Scientist: The target is a capsid cement protein from Deinococcus radiomollis, with this sequence: MIYEKIIQEDTFPVAPGADLSAAQFKLVSLNASSQLVLANATSPILFPVLDNQRPFYGPGTPPTPSQISLSVVLVGVAKVKTGGVIAAGDPITSDANGLAVKQTGTGYIVGYALYAAAVGDLVPLKLA

The starting design is a 68-residue minibinder: QNSSSKKKEKMIENMYRRVEEVAREHGLSEEKVESLRILVRRAKGFSESGLKVFKKVVERMMKKFILQ

Structure prediction before any mutation:
Amino acid sequence: MIYEKIIQEDTFPVAPGADLSAAQFKLVSLNASSQLVLANATSPILFPVLDNQRPFYGPGTPPTPSQISLSVVLVGVAKVKTGGVIAAGDPITSDANGLAVKQTGTGYIVGYALYAAAVGDLVPLKLA
Amino acid sequence: QNSSSKKKEKMIENMYRRVEEVAREHGLSEEKVESLRILVRRAKGFSESGLKVFKKVVERMMKKFILQ
């Protein structure tokens, strides 16, 4: 059981042309129009997607990206999938694919890992 | 003293002041005001460009609380 504590969340539209259908447990950012895009290593702000969030599609018929909204965690502790090995207390940023990696001097620090995690695991991330 | 860092701190100070002003003007509960202060605290980790977008996030939340 992985710890989480969602204190604040909000819902934003997905940017036209962005595909966030597989963004569960990943990091996202907002463009200048307050629309969601998958995070990358240079994203100026980062948020975890809410941990039980999926696109609002039924099976078999995906809507266009402009019709999709996702909820994100603004404050709290959220589960995020790792793209590298994480030690407890590591400062966290995004890799090119919206996965949590240790920040080693570049990239926005979205928060700090509460526990160690292997590549591809979920780590509880305390948002800073 | 980095002038960009001081500009960022001023922007964050202005965000806190804005929350307090809105709270007084609209009679927001202490629970809502504390939630907004916690949200603004996240701004310390953002770049200046991230702060521009994040300011909109905070304003959106304040509007939601006013309507409740």

Where does it sit?

Colleague: On a largely hydrophobic patch of strands and loops, including the target's Phe12, Ile45, Phe47, Leu74 and Val75, with its acidic Asp10 alongside. The binder presents helices 2 and 3 and their connecting loop. All structures and outcomes here are computed predictions, with no binding measured.

Scientist: What happens with Ser47Pro in the binder's loop and Glu48Pro at the start of helix 3?

Colleague: The pair is predicted to be advantageous. Ser47 only grazes the target's Pro44, whereas Pro47 rests against both Pro44 and Tyr108. Position 48 makes no lasting contact either way, and binder Met61 loses target Gln8. Better packing or a stiffer backbone could explain the gain. This candidate becomes the current lead.

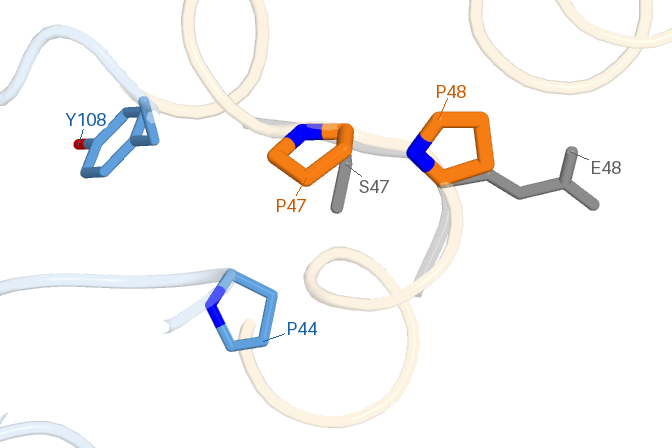
Ser47Pro and Glu48Pro near target Pro44 and Tyr108, with old side chains gray, new ones orange and target residues blue. Here and below, any dashes link polar atoms that lie close in one sampled model; the text goes by what most predictions agree on, which may be fewer bonds.

Scientist: And Leu36Tyr, in helix 2?

Colleague: It is predicted to bind far worse. Leu36 only brushes the target's Gln8, and the mutant cannot be placed reliably, so the contacts don't explain the loss.

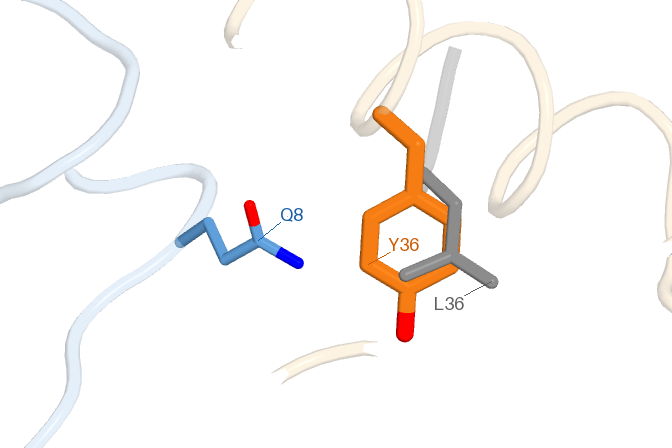
Leu36Tyr beside target Gln8.

Scientist: What about Leu36Lys with Ile38Asp, on the same helix?

Colleague: That is predicted to be severely damaging, leaving no dependable binding position. Ile38 normally lies against the target's Val75. A charge probably suits that greasy surface poorly, though either mutation could be responsible.

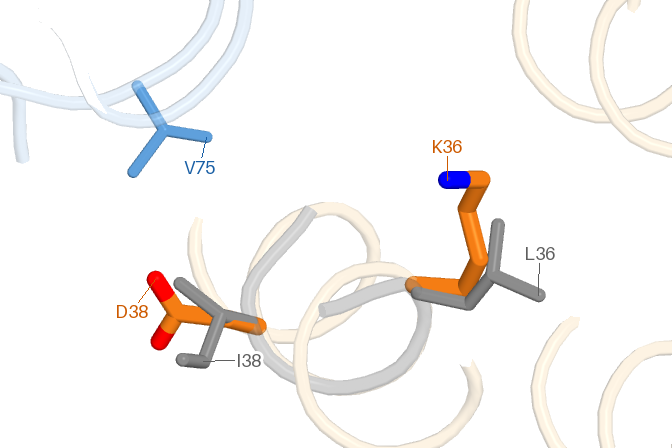
Ile38Asp and Leu36Lys overlaid on the earlier design's pose, with target Val75.

Scientist: How do Val57Ile and Arg60Lys fare in helix 3?

Colleague: Predicted binding is far worse, and the placement is uncertain. In the current lead, Val57 nestles against target Phe12 and Leu74. Binder Arg60 touches target Phe12, forms a salt bridge with Asp10 and hydrogen-bonds to the Thr11 backbone. Isoleucine may crowd its site, or lysine may fail to reproduce arginine's several interactions despite keeping the charge.

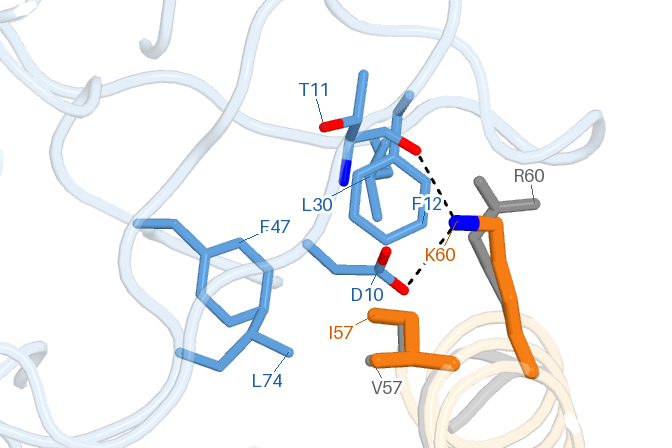
Val57Ile and Arg60Lys with target Asp10, Thr11, Phe12 and Leu74.

Scientist: What does Ser35Ile do in helix 2?

Colleague: This candidate is predicted to bind better. Ser35 has a backbone hydrogen bond with the target's Gln8, while isoleucine lies against both Ile7 and Gln8. Binder Met61 also regains its Gln8 contact. A larger nonpolar side chain seems to cover this strand better, and Ile35 joins the prolines in the current lead.

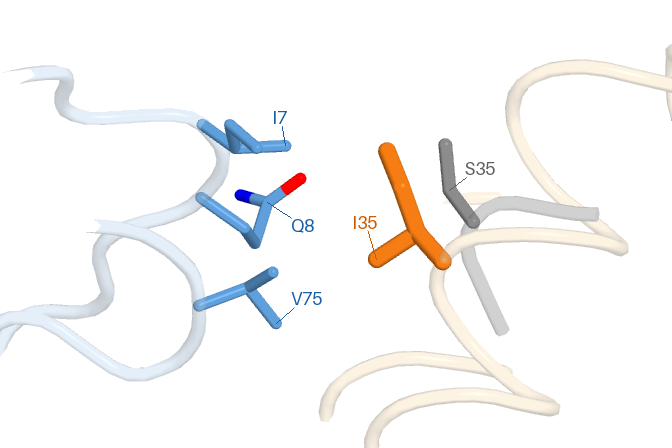
Ser35Ile with target Ile7, Gln8 and Val75.

Scientist: And Leu39Met in helix 2 with Lys56Arg in helix 3?

Colleague: They are predicted to be tolerated, with essentially no change. Met39 keeps leucine's contact with target Leu74 but loses Val75. Arg56 retains the hydrogen bond to the target's Ala32 backbone and adds one to Ser34. Loss and gain may cancel, and neither mutation is kept.

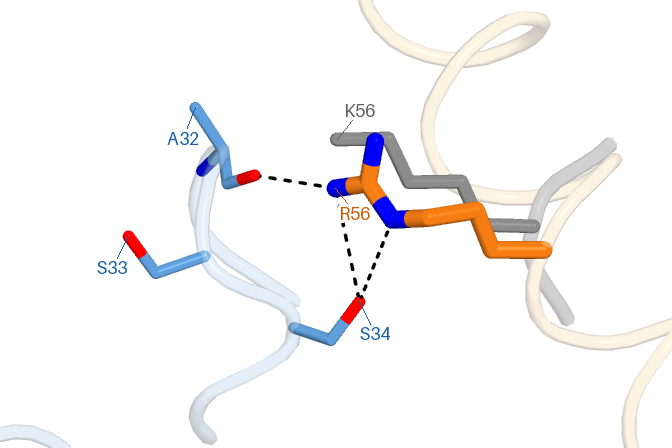
Lys56Arg near target Ala32, Ser33 and Ser34.

Scientist: What about Val57Tyr?

Colleague: The prediction is much worse binding, with no trustworthy arrangement of the complex. Valine's space against target Phe12 and Leu74 is probably too tight for an aromatic ring.

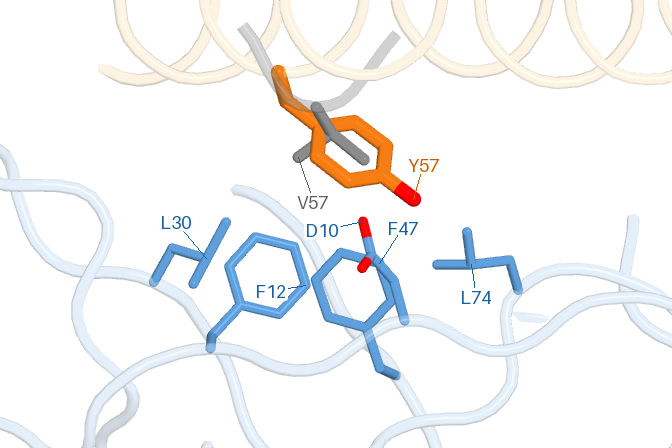
Val57Tyr among target Phe12, Leu30, Phe47 and Leu74.

Scientist: And Ser49Tyr, early in helix 3?

Colleague: It is predicted to be damaging. Serine skims the target's Pro44, but tyrosine finds no steady partner. Binder Phe54 gains target Ile45 while binder Pro47 loses target Tyr108, suggesting that the added bulk shifts the neighboring loop.

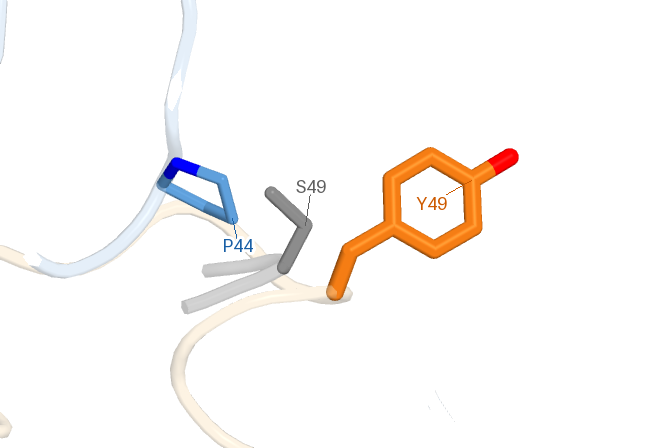
Ser49Tyr beside target Pro44.

Scientist: What comes of Arg42Ile in helix 2 with Gly50Lys in helix 3?

Colleague: Far worse predicted binding, without a reliable placement. Arg42 hydrogen-bonds to the backbone of target Leu46 and Leu74, which an isoleucine side chain cannot do. Gly50 lightly touches target Pro44 and Ile45, where lysine may not fit. Either could account for the loss.

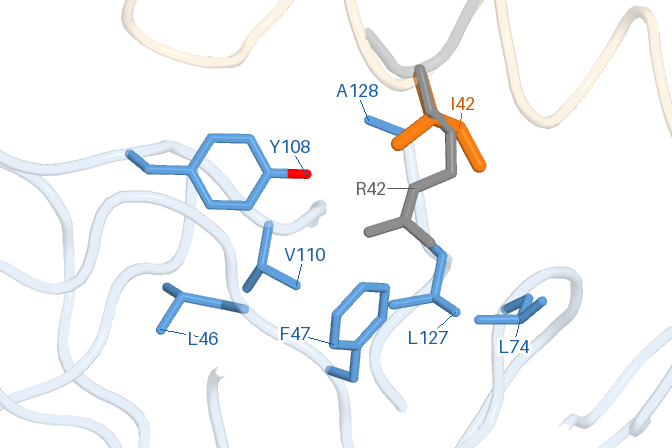
Arg42Ile overlaid on the earlier design's pose, with target Leu46, Leu74 and Ala128.

Scientist: How about Ile38Arg with Arg42Tyr?

Colleague: Together they are predicted to be highly damaging. Arg38 trades contact with target Val75 for packing and a backbone hydrogen bond at Ala128. Tyr42 bonds to the target's Val110 backbone instead of Leu46 and Leu74, and binder Pro47 loses target Pro44. The new contacts apparently don't repay those lost.

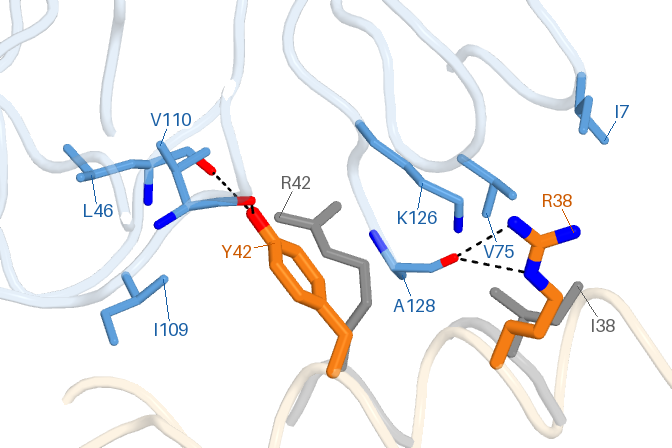
Arg42Tyr and Ile38Arg with target Leu46, Val75, Val110 and Ala128.

Scientist: And Ile35Glu?

Colleague: That candidate is predicted to bind far worse, and its position is unresolved. Glutamate puts a charge where isoleucine covers target Ile7 and Gln8, which supports a preference for nonpolar packing there.

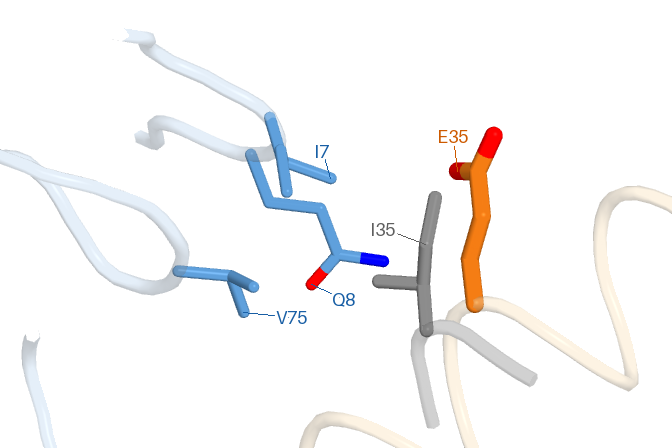
Ile35Glu with target Ile7, Gln8 and Val75.

Scientist: What if Arg42Ile is paired with Ser49Tyr?

Colleague: Severe damage is predicted, with no credible docking. Ser49Tyr, near target Pro44, is already unfavorable alone. The larger drop here plausibly reflects losing Arg42's hydrogen bonds to the target backbone.

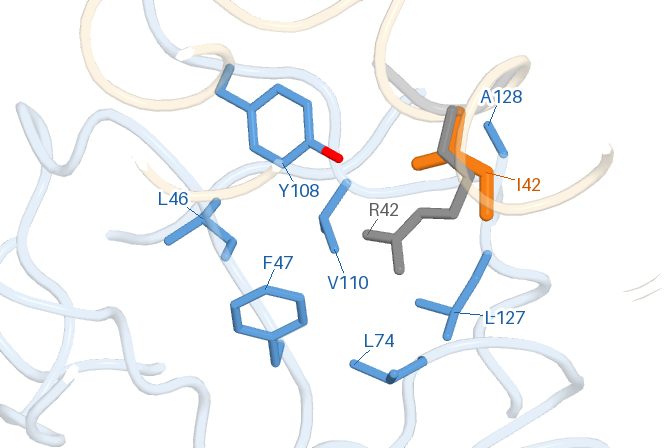
Arg42Ile superimposed on the earlier design's pose, near target Leu46, Phe47 and Leu74.

Scientist: What about Ile35Met with Phe46Arg, in the loop?

Colleague: Binding is predicted to be much worse, and no clear complex emerges. Arginine removes the ring lying against target Ile45 and Tyr108, while flexible methionine may cover target Ile7 less snugly. Their effects can't be separated.

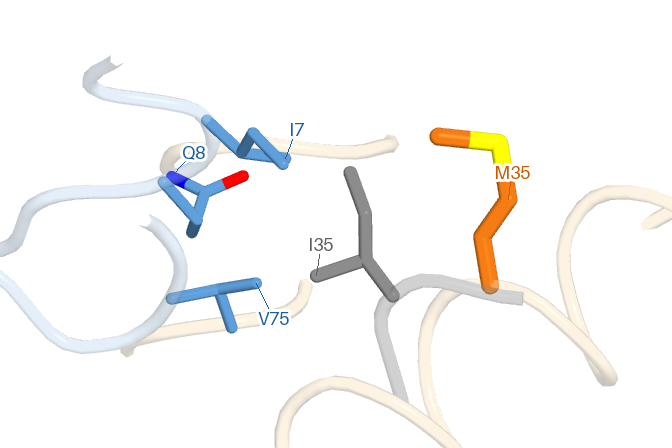
Ile35Met overlaid on the earlier design's pose, with target Ile7, Gln8 and Val75.

Scientist: And Arg42Asp by itself?

Colleague: It is predicted to be very damaging. Aspartate still touches target Ala128, but both backbone hydrogen bonds vanish. Binder Pro47 also loses target Tyr108, and binder Val53 loses target Ile45. This suggests that arginine's reach and hydrogen-bond donors help seat the wider interface.

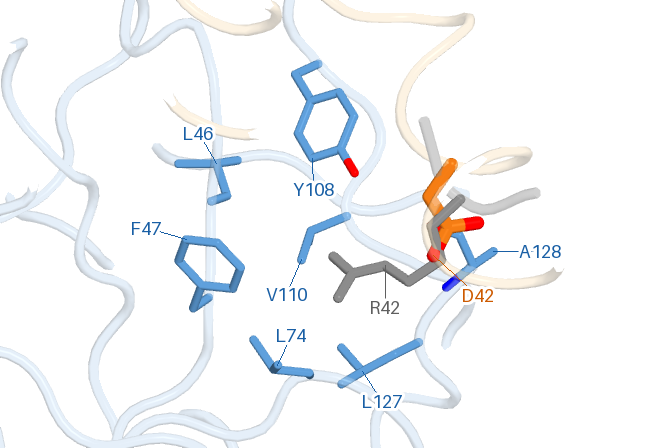
Arg42Asp with target Leu46, Leu74, Tyr108 and Ala128.

Scientist: How do Phe54Trp and Lys64Gln do in helix 3?

Colleague: The pair is predicted to bind worse. Trp54 keeps target Phe47 and adds Ile45, but Gln64 makes only a hydrogen bond to target Asp10, replacing a salt bridge. Binder Leu39 and Val57 lose target Val75 and Leu74, respectively. The larger ring may prop the helices away, or the missing charge may matter.

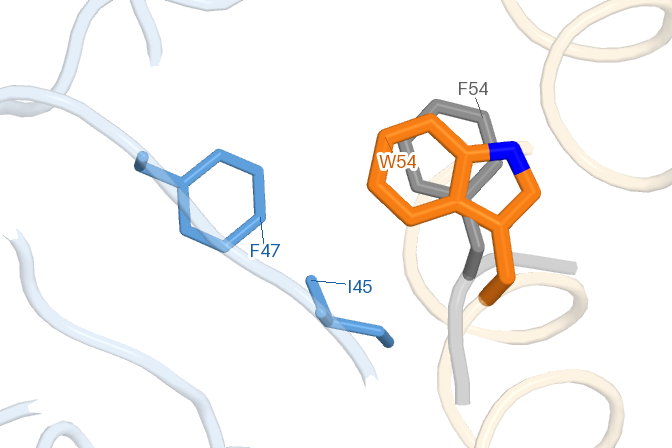
Phe54Trp beside target Ile45 and Phe47.

Scientist: And Val53Ile with Lys55Ala, on that helix?

Colleague: They are predicted to be strongly advantageous. Ile53 keeps valine's contacts with target Leu30 and Ile45 and also reaches Ala32. Binder Arg42 gains target Phe47 and Leu127, and binder Phe46 gains target Pro44. The extra methyl group may improve the fit. Position 55 has no steady contact before or after, though alanine could help by favoring the helix. Both enter the current lead.

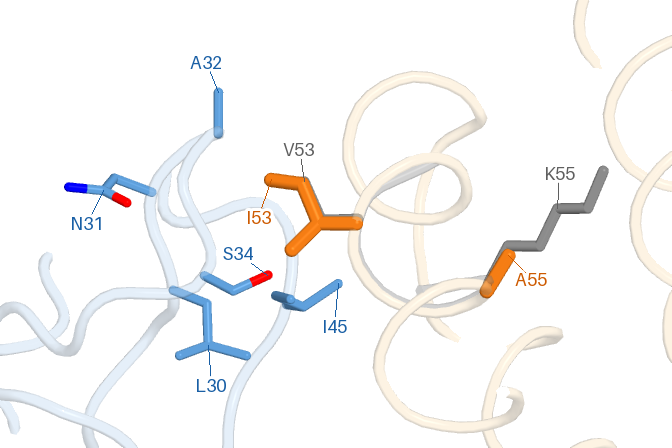
Val53Ile and Lys55Ala with target Leu30, Ala32 and Ile45.

Scientist: Which design comes out best overall?

Colleague: The one carrying Ser35Ile, Ser47Pro, Glu48Pro, Val53Ile and Lys55Ala. It has a confidently modelled interface and is predicted to bind far better than the start: QNSSSKKKEKMIENMYRRVEEVAREHGLSEEKVEILRILVRRAKGFPPSGLKIFAKVVERMMKKFILQ

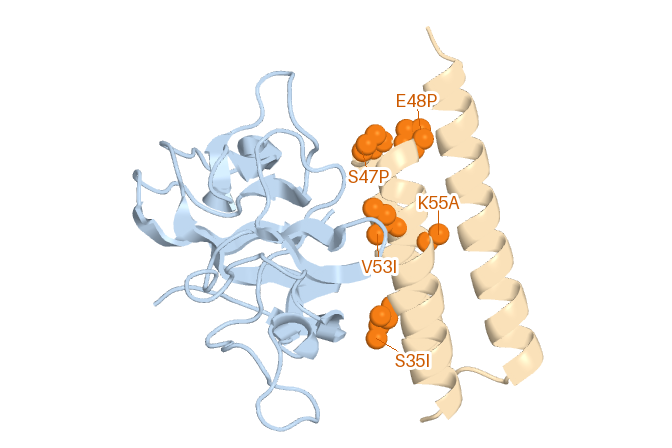
The final complex, with the target pale blue, the binder pale orange and mutated side chains as orange spheres.

Scientist: So what does this target want from a binder?

Colleague: The predictions favor closely fitted nonpolar side chains. On helix 2, that means Ile35 against target Ile7, and Ile38 and Leu39 against target Val75. In the loop, Phe46 and Pro47 cover the area around target Pro44. On helix 3, Ile53, Phe54 and a compact Val57 meet target Leu30, Phe47 and Phe12, respectively. The favored polar contacts are binder Arg42 bonding to the target backbone, and binder Arg60 and Lys64 pairing with target Asp10.

The predictions argue against acidic residues at binder positions 35 and 42, and tyrosine at 36, 49 or 57. Charges at 38 or 46 also look risky, though they appear only alongside other mutations. Every candidate that replaces Arg42 is predicted to bind far worse, even when it makes new contacts.